# Side-chain swaps in a nanobody against a Leptospira DUF1564 protein

The target is a DUF1564 family protein from Leptospira.

Target sequence: MEEKFVQYLIRKKVLRRIDLRVSSDLSLLWDFAVRKTGDPKFLYSHLLQSYRIRKVGGRLSQWEFRKFARNDSRKRICVDFRDYWESACLAYGHGTSVSGFMNALLELEKDRLSRPSALFGLDRVA

Starting nanobody, numbered sequentially along the chain: QVQLVETGGGLVQPGGSLRLSCTASGFSLSLFYVTWYRQAPGKQRELVAVINSDGDRTNYTDSVRGRFTISRDNTKNMVYLQMNSLKPEDTAVYYCNVEVNDSWGQGTQVTVSS

In silico complex, binder last:
């Protein structure tokens, strides 16, 4: 996407640029999932959709949300403006930061996001 | 760096058993599916078994189903392949893999011969 058009969409509150903290142990999964979905904003939207569809709010009530150290990854990404606002509201409701909330969702989705391509045909060999 | 190490291979007679181990350095396996592959001389690498991150879902290629069992111990950062009722056709170098990184270990040789 051309950078001038991205800046226009940010000004129009269609996109928002954020710094998302990702725990070091989850960073490989984040990067892999971005490659599979094609763009960080699609992964972000998918994680929020998984929250709604799988109704994980109850599991999150007992969740120990991550705190972030200096060596944890920082992902500078553009996301849908409404998705950011939804995530901020949900994170507040769960008593955590946006990064803490999104890391929890990423961890809960780990199997769906990390499923090997080879499972779509056990006879498929590279 | 991210590295996978396979151990436990060896020479065994038909009908015998071996247990292969896979360990990772530089990252935790507990977040990922882990797969076992094998490659016989002159053949393409083929999928053998797969286990999800928590170990409660597994699958196998048809030729090993019922004879091989994949399992994991996330507290030890290890994945295992228990191979029973071994056949000469199982002779291959066995590899574990995590697709999130294009990373292959050296593998461990399994030879089934009388």
């Amino acid at each position: 996407m051309e950078e001038k058009f991205v800046q226009y969409l940010i000004r129009k509150k269609v996109l928002r640029r954020i710094d998302l903290r990702v725990s070091s142990d989850l960073s490989l999964l984040w990067d892999f999932a971005v490659r599979k979905t094609g763009d960080p904003k699609f992964l972000y939207s998918h994680l929020l959709q998984s929250y709604r569809i799988r109704k994980v709010g109850g599991r999150l009530s007992q969740w120990e949300f991550r705190k972030f150290a200096r060596n944890d990854s920082r992902k500078r990404i553009c996301v849908d403006f409404r998705d950011y606002w939804e995530s901020a509201c949900l994170a507040y409701g769960h008593g955590t930061s946006v990064s803490g909330f999104m890391n929890a969702l990423l961890e809960l989705e780990k199997d769906r996001l990390s499923r090997p391509s080879a499972l779509f045909g056990l006879d498929r060999v590279a | 760096q991210v590295q996978l190490v396979e151990t436990g291979g060896g020479l065994v007679q038909p009908g015998g058993s071996l247990r292969l181990s896979c360990t990772a350095s530089g990252f935790s396996l507990s977040l990922f599916y882990v797969t076992w592959y094998r490659q016989a001389p002159g053949k393409q690498r083929e999928l053998v078994a797969v286990i999800n991150s928590d170990g409660d879902r597994t699958n196998y290629t048809d030729s090993v189903r019922g004879r091989f069992t994949i399992s994991r111990d996330n507290t030890k950062n290890m994945v295992y392949l228990q191979m029973n009722s071994l056949k000469p056709e199982d002779t291959a170098v066995y590899y574990c893999n995590v697709e999130v990184n294009d990373s292959w270990g050296q593998g461990t040789q399994v030879t089934v011969s009388s």

All structures and binding effects here come from computation, and none was measured.

## Round 1: T35A/N52Q

The binder's Thr35, in CDR1, grazes the target's Pro116, while Asn52, in CDR2, hydrogen-bonds to the target's Asp111. Is predicted binding after T35A/N52Q up, down or flat?

Result: Down, so the starting design remains the running best.

The variant cannot be placed reliably on the target. Glutamine may be too long for the Asp111 bond, but either swap could be responsible.

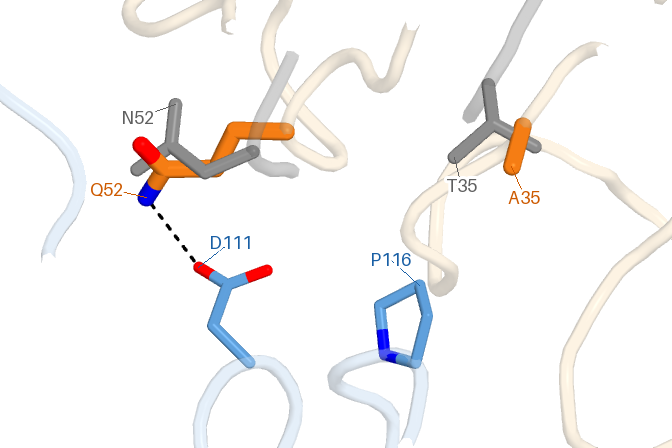
T35A/N52Q beside the target's Asp111 and Pro116, with old side chains gray, new ones orange and target residues blue. Here and below, any dashes link polar atoms that lie close in one sampled model; the discussion ignores those that don't recur across predictions.

## Round 2: Y33D

The binder's Tyr33, in CDR1, rests against the target's Asp111, Arg115 and Pro116. What is the expected effect of Y33D?

Result: It is expected to diminish binding greatly.

No dependable binding geometry emerges. Aspartate probably leaves the ring's space unfilled, and its charge may repel Asp111.

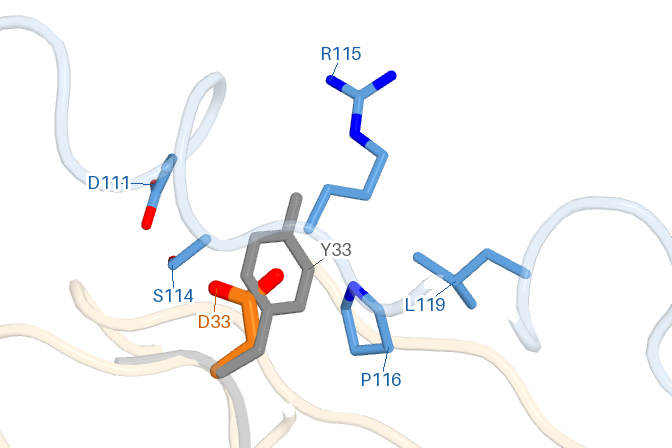
Y33D laid onto the earlier pose, near the target's Asp111, Arg115 and Pro116.

## Round 3: D54W

In CDR2, the binder's Asp54 forms a salt bridge with the target's Lys110. Does D54W push predicted affinity up or down?

Result: Down.

The variant's position is uncertain. Tryptophan is neutral and bulky, so losing the charge pair is a plausible cause.

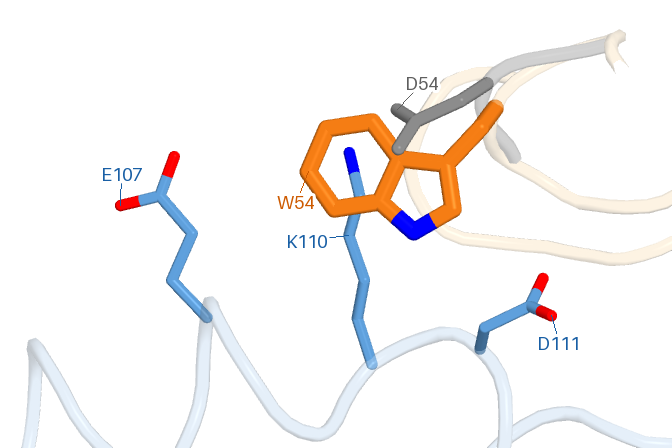
D54W with the target's Glu107, Lys110 and Asp111.

## Round 4: Y33D/V100N

The binder's Tyr33 covers the target's Asp111, Arg115 and Pro116, and Val100, in CDR3, touches the target's Phe32. Is Y33D/V100N likely to hurt the interaction?

Result: Yes, it is predicted to hurt badly.

No clear docking arrangement appears. Y33D alone already causes a large drop, so this says little about asparagine at position 100.

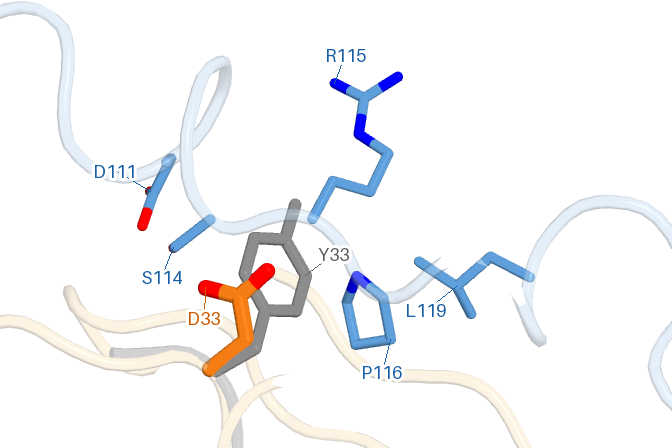
Y33D laid onto the earlier pose, with the target's Asp111, Ser114, Arg115 and Pro116.

## Round 5: L31W

The binder's Leu31, in CDR1, leans on the target's Leu26. Does L31W weaken or strengthen the modelled grip?

Result: It strengthens it, and the variant becomes the running best.

Trp31 keeps Leu26, reaches the target's Asp25, Glu107 and Lys110, and hydrogen-bonds to Asp25's side chain and backbone. A broad ring with an NH donor seems to suit this partly greasy, partly charged patch. Elsewhere, the binder's Phe32 and Tyr33 engage the target's Ser114, and Asn59 bonds to the backbone of the target's Leu122.

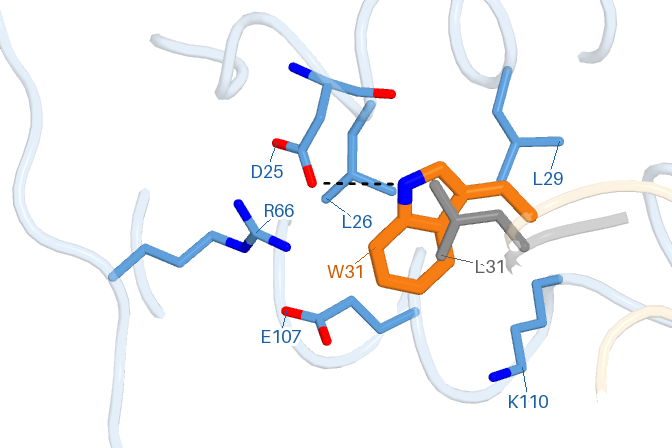
L31W among the target's Asp25, Leu26, Glu107 and Lys110.

## Round 6: R57Q

The binder's Arg57, in CDR2, only brushes the target's Asp123. Is predicted binding after R57Q up, down or flat?

Result: Flat, and the running best stays.

Gln57 skims the target's Ala126, and the binder's Asn59 loses its bond to Leu122. Neither the arginine nor that bond appears to matter much.

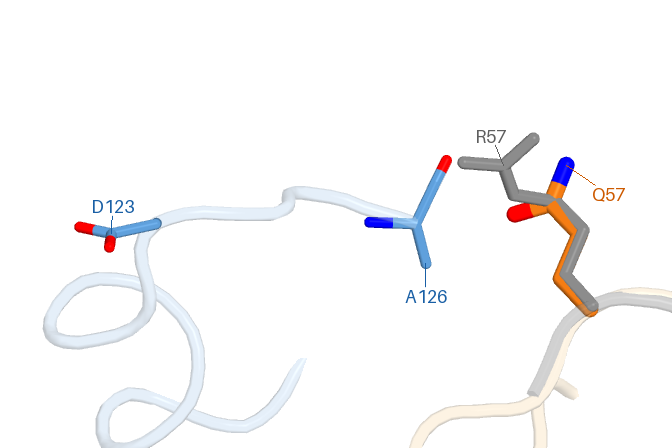
R57Q near the target's Asp123 and Ala126.

## Round 7: Y33S

Besides touching the target's Asp111, Arg115 and Pro116, the binder's Tyr33 now makes a backbone hydrogen bond to Ser114. What should we expect from Y33S?

Result: Binding is expected to diminish sharply.

The variant finds no well-defined placement. Serine is uncharged yet also fares poorly, suggesting that the missing ring matters more than aspartate's charge.

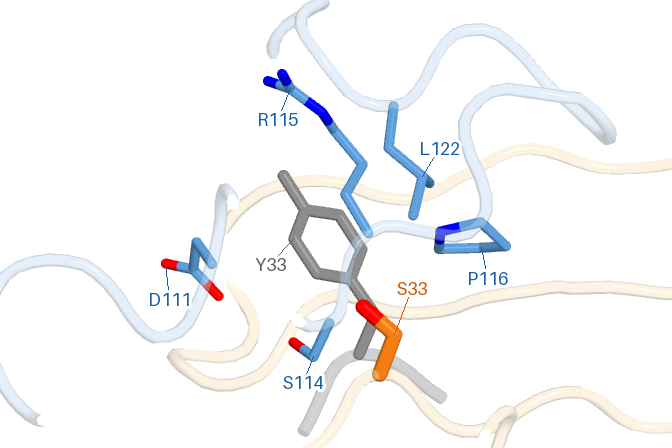
Y33S facing the target's Asp111, Ser114, Arg115 and Pro116.

## Round 8: S53K

The binder's Ser53, in CDR2, sits against the target's Lys110 and hydrogen-bonds to Asp111 through both backbone and side chain. Which way does S53K push predicted affinity?

Result: Far down.

How the variant would sit is unresolved. Lysine could in principle pair with Asp111, but it probably crowds this snug site and brings positive charge beside Lys110.

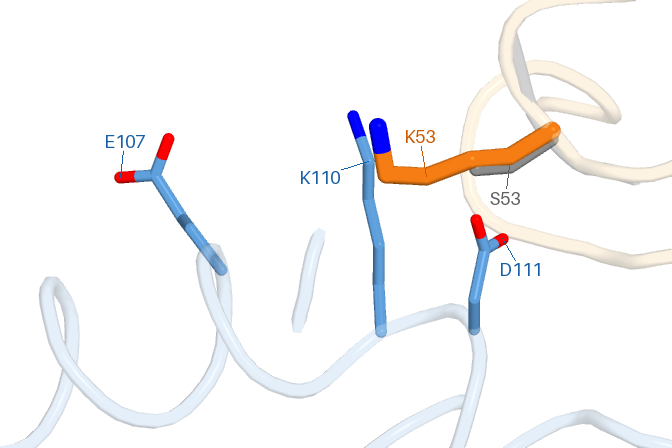
S53K laid onto the earlier pose, beside the target's Glu107, Lys110 and Asp111.

## Round 9: W31R

The binder's Trp31 bonds to the target's Asp25 and contacts Leu26, Glu107 and Lys110. Is W31R likely to harm the interaction?

Result: Yes, the predicted harm is large.

No trustworthy arrangement emerges. Despite the acidic neighbours, a flexible positive chain seems a poor substitute for the ring, perhaps because Leu26 favors a nonpolar partner and Lys110 repels it.

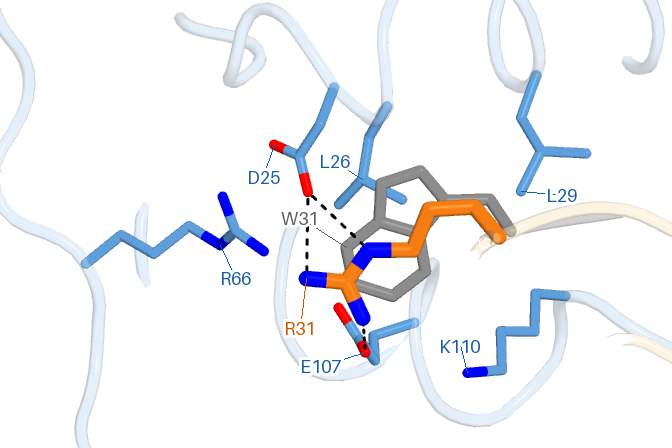
W31R with the target's Asp25, Leu26, Glu107 and Lys110.

## Round 10: V100P

In the running best, the binder's Val100 touches the target's Leu28 and Phe32. Does V100P weaken or strengthen the modelled grip?

Result: It strengthens it greatly, giving a new running best that carries L31W/V100P.

Pro100 lies against the target's Phe32, Arg35 and Lys36, and its backbone hydrogen-bonds to Arg35. The binder's Phe32 and Asn101 also meet the target's Phe32, while framework Leu47 leaves Leu122. Proline restricts the backbone, so it may hold CDR3 in a shape that fits this helix.

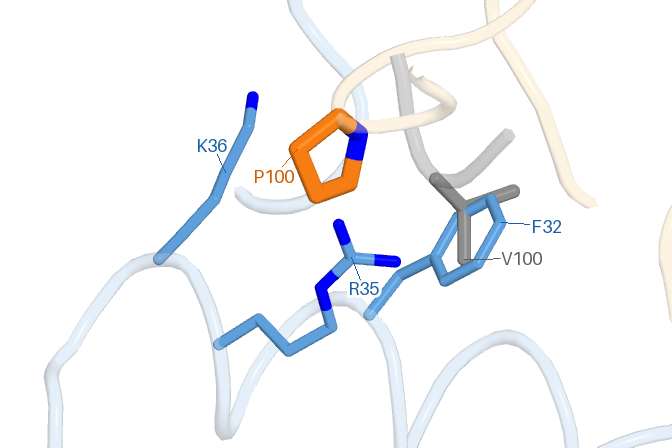
V100P, with the old binder laid onto the new pose, at the target's Phe32, Arg35 and Lys36.

## Round 11: F32I/R57M

The binder's Phe32, in CDR1, nestles among the target's Leu28, Leu29, Phe32 and Ser114, while Arg57 grazes Val125 and Ala126. Is predicted binding after F32I/R57M up, down or flat?

Result: Down, by a wide margin.

Ile32 keeps the same neighbours, and Met57 reaches the target's Leu122. The binder's Asn59 and Asn101 lose their holds on the target's Leu122 and Phe32. These contacts hardly explain so large a drop. Isoleucine may fill the site less well, but neither swap is isolated.

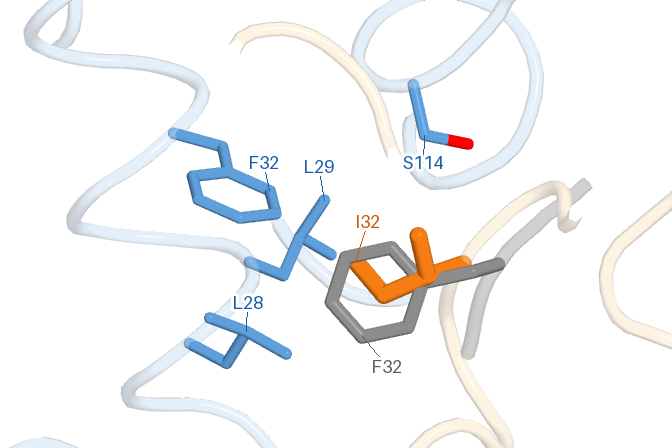
F32I amid the target's Leu28, Leu29, Phe32 and Ser114.

## Round 12: F32I/D54E

The binder's Phe32 occupies that same largely hydrophobic patch, and Asp54 pairs with the target's Lys110. What effect is expected from F32I/D54E?

Result: It is expected to diminish binding severely.

The variant lacks a reliable placement. Suspicion falls on F32I, shared with the previous round, although glutamate's extra length could also disturb the salt bridge.

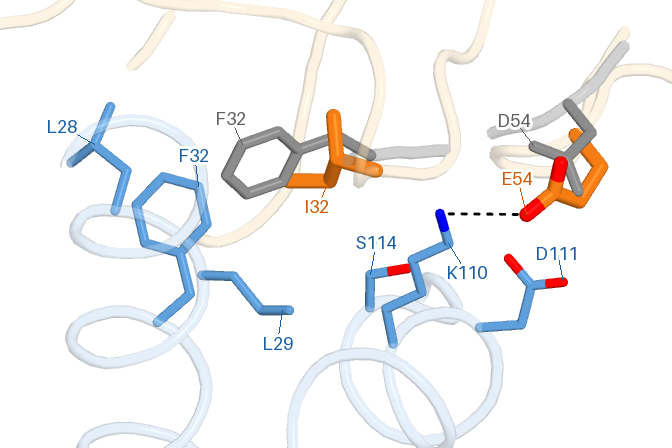
F32I/D54E with the target's Leu28, Leu29, Phe32 and Lys110.

## Round 13: Y33T/E99T

The binder's Tyr33 spans the target's Asp111, Ser114, Arg115 and Pro116. Glu99, in CDR3, touches Pro116 and hydrogen-bonds to the side chain and backbone of the target's Ser117. Does Y33T/E99T move predicted affinity up or down?

Result: Steeply down.

Thr33 bonds to Asp111 and Ser114 and touches Arg115, but gives up Pro116. Thr99 contacts Arg115 and Pro116 and makes a backbone bond with Ser114, but loses Ser117. The binder's Asn52 and Asn59 also lose their hydrogen bonds. The new bonds apparently cannot replace the ring and glutamate's reach, though each swap's share is unknown.

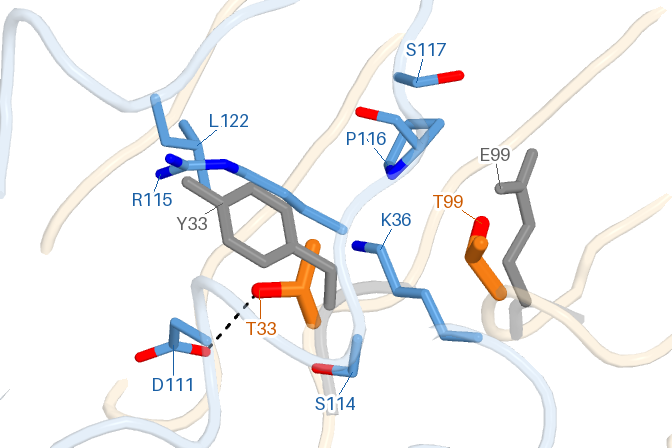
Y33T/E99T along the target's Asp111, Ser114, Arg115, Pro116 and Ser117.

## Round 14: P100G

The binder's Pro100 contacts the target's Phe32, Arg35 and Lys36, with a backbone bond to Arg35. Is P100G likely to hurt the interaction?

Result: Yes, the prediction is that it does.

Gly100 retains the backbone bond but none of the packing. Proline's advantage therefore probably includes its ring's contacts, its stiffness, or both.

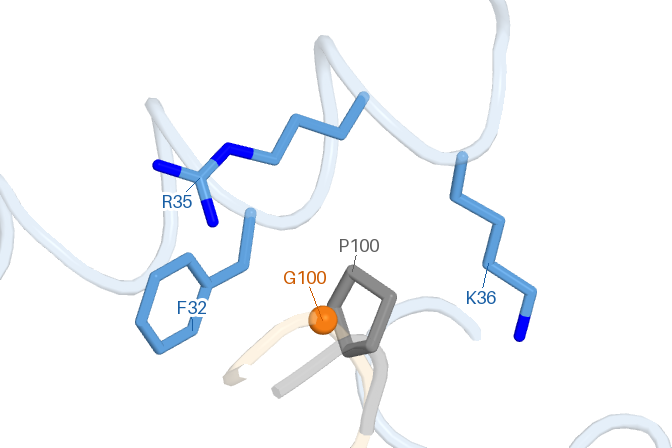
P100G beside the target's Phe32, Arg35 and Lys36.

## Round 15: V50T/N59Y

In CDR2, the binder's Val50 touches the target's Pro116 and Leu119, and Asn59 bonds to the backbone of Leu122. Does V50T/N59Y weaken or strengthen the modelled grip?

Result: It strengthens it, and both swaps join the running best.

Thr50, similar in shape to valine, keeps the same partners. Tyr59 trades the hydrogen bond for contact with the target's Leu119 and Val125. The binder's Arg65 also no longer lies close to the target's like-charged Arg124. Added hydrophobic contact and less repulsion could both help, but neither swap can be credited alone.

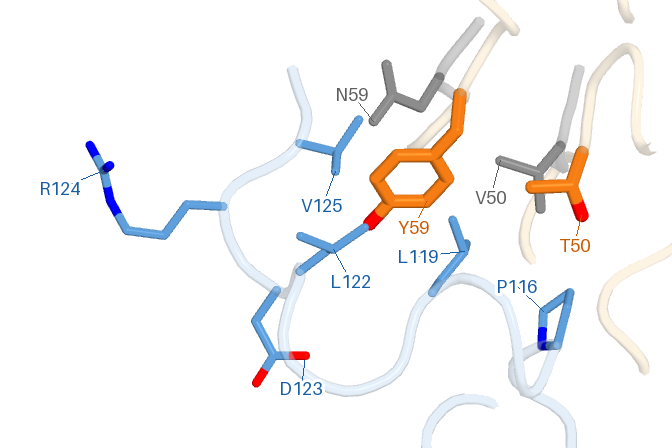
V50T/N59Y near the target's Pro116, Leu119, Leu122 and Val125.

## Round 16: N52Y/S53R

The binder's Asn52 and Ser53 both hydrogen-bond to the target's Asp111, and Ser53 also touches Lys110. Is predicted binding after N52Y/S53R up, down or flat?

Result: Far down.

The variant has no settled position. As with S53K, large side chains probably overfill a site suited to short polar ones.

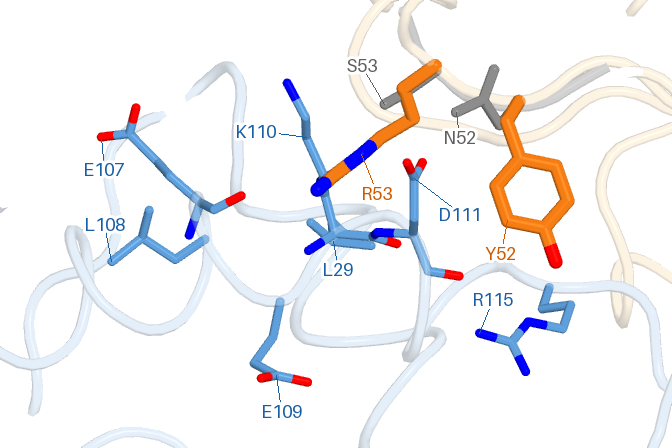
N52Y/S53R laid onto the earlier pose, around the target's Lys110, Asp111 and Arg115.

## Round 17: W31L/N101L

The binder's Trp31 engages the target's Asp25, Leu26, Glu107 and Lys110, while Asn101, in CDR3, touches the target's Phe32. What is the expected effect of W31L/N101L?

Result: It is expected to diminish binding substantially.

Leu31 keeps only Leu26, and Leu101 just brushes the target's Leu28. The binder's Phe32 and Val98 lose the target's Phe32, and Val2 loses Leu28. Undoing round 5 probably accounts for part of the drop, and N101L may add to it.

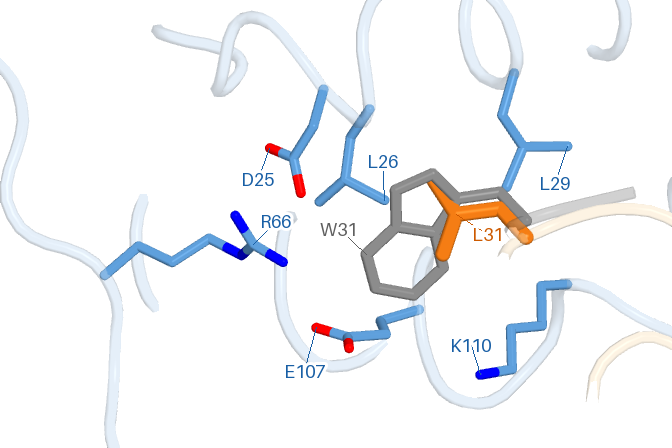
W31L against the target's Asp25, Leu26, Glu107 and Lys110.

## Round 18: T58M/Y59D

In CDR2, the binder's Thr58 has no lasting target contact, and Tyr59 rests on the target's Leu119 and Val125. Does T58M/Y59D push predicted affinity up or down?

Result: Neither direction, it seems, so the running best stays.

Met58 also makes no steady contact, and Asp59 keeps Leu119 but loses Val125. Position 59 appears tolerant, which cautions against crediting round 15 to the tyrosine ring.

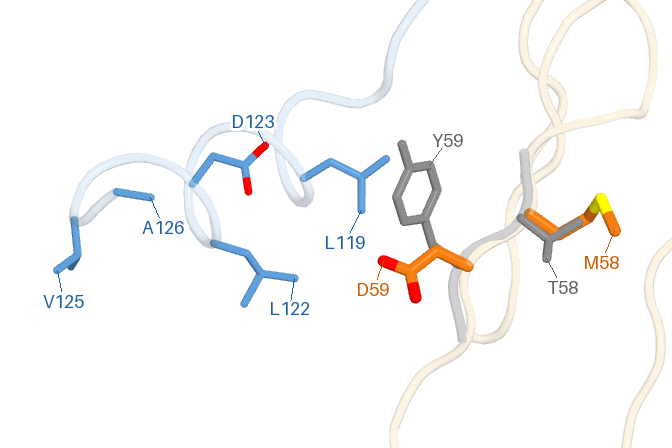
T58M/Y59D near the target's Leu119 and Val125.

## The best design and what the target wants

The overall best comes from round 15 and carries L31W/V50T/N59Y/V100P. Its interface is modelled with confidence, and its predicted binding is far better than the start's.

Final sequence: QVQLVETGGGLVQPGGSLRLSCTASGFSLSWFYVTWYRQAPGKQRELVATINSDGDRTYYTDSVRGRFTISRDNTKNMVYLQMNSLKPEDTAVYYCNVEPNDSWGQGTQVTVSS

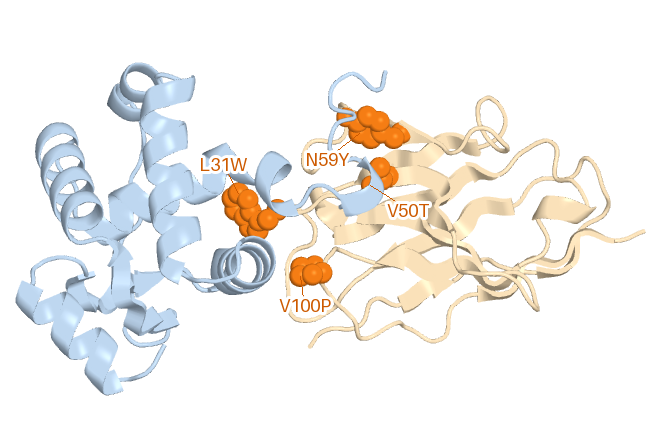
The final complex, with the target pale blue, the binder pale orange and side chains that differ from the start as orange spheres.

The predictions favor an aromatic CDR1. The binder's Trp31 offers a broad surface and a hydrogen-bond donor to the target's Asp25 and Leu26 patch, and Tyr33 covers Asp111 and Ser114 through Pro116. The binder's Phe32 fills the site at the target's Leu28, Leu29 and Phe32, though its replacement appears only in paired swaps.

In CDR2, they favor short polar Asn52 and Ser53 facing the target's Asp111, with acidic Asp54 opposite Lys110. In CDR3, they favor rigid Pro100 against the target's Phe32, Arg35 and Lys36 and, less certainly, Glu99 reaching Ser117. Binder positions 57 to 59 look more forgiving.

The predictions argue against small residues at binder position 33, arginine at 31, long positive side chains at 53, tryptophan at 54 and glycine at 100. An opposite charge nearby on the target is not reason enough to give up a side chain that already fits.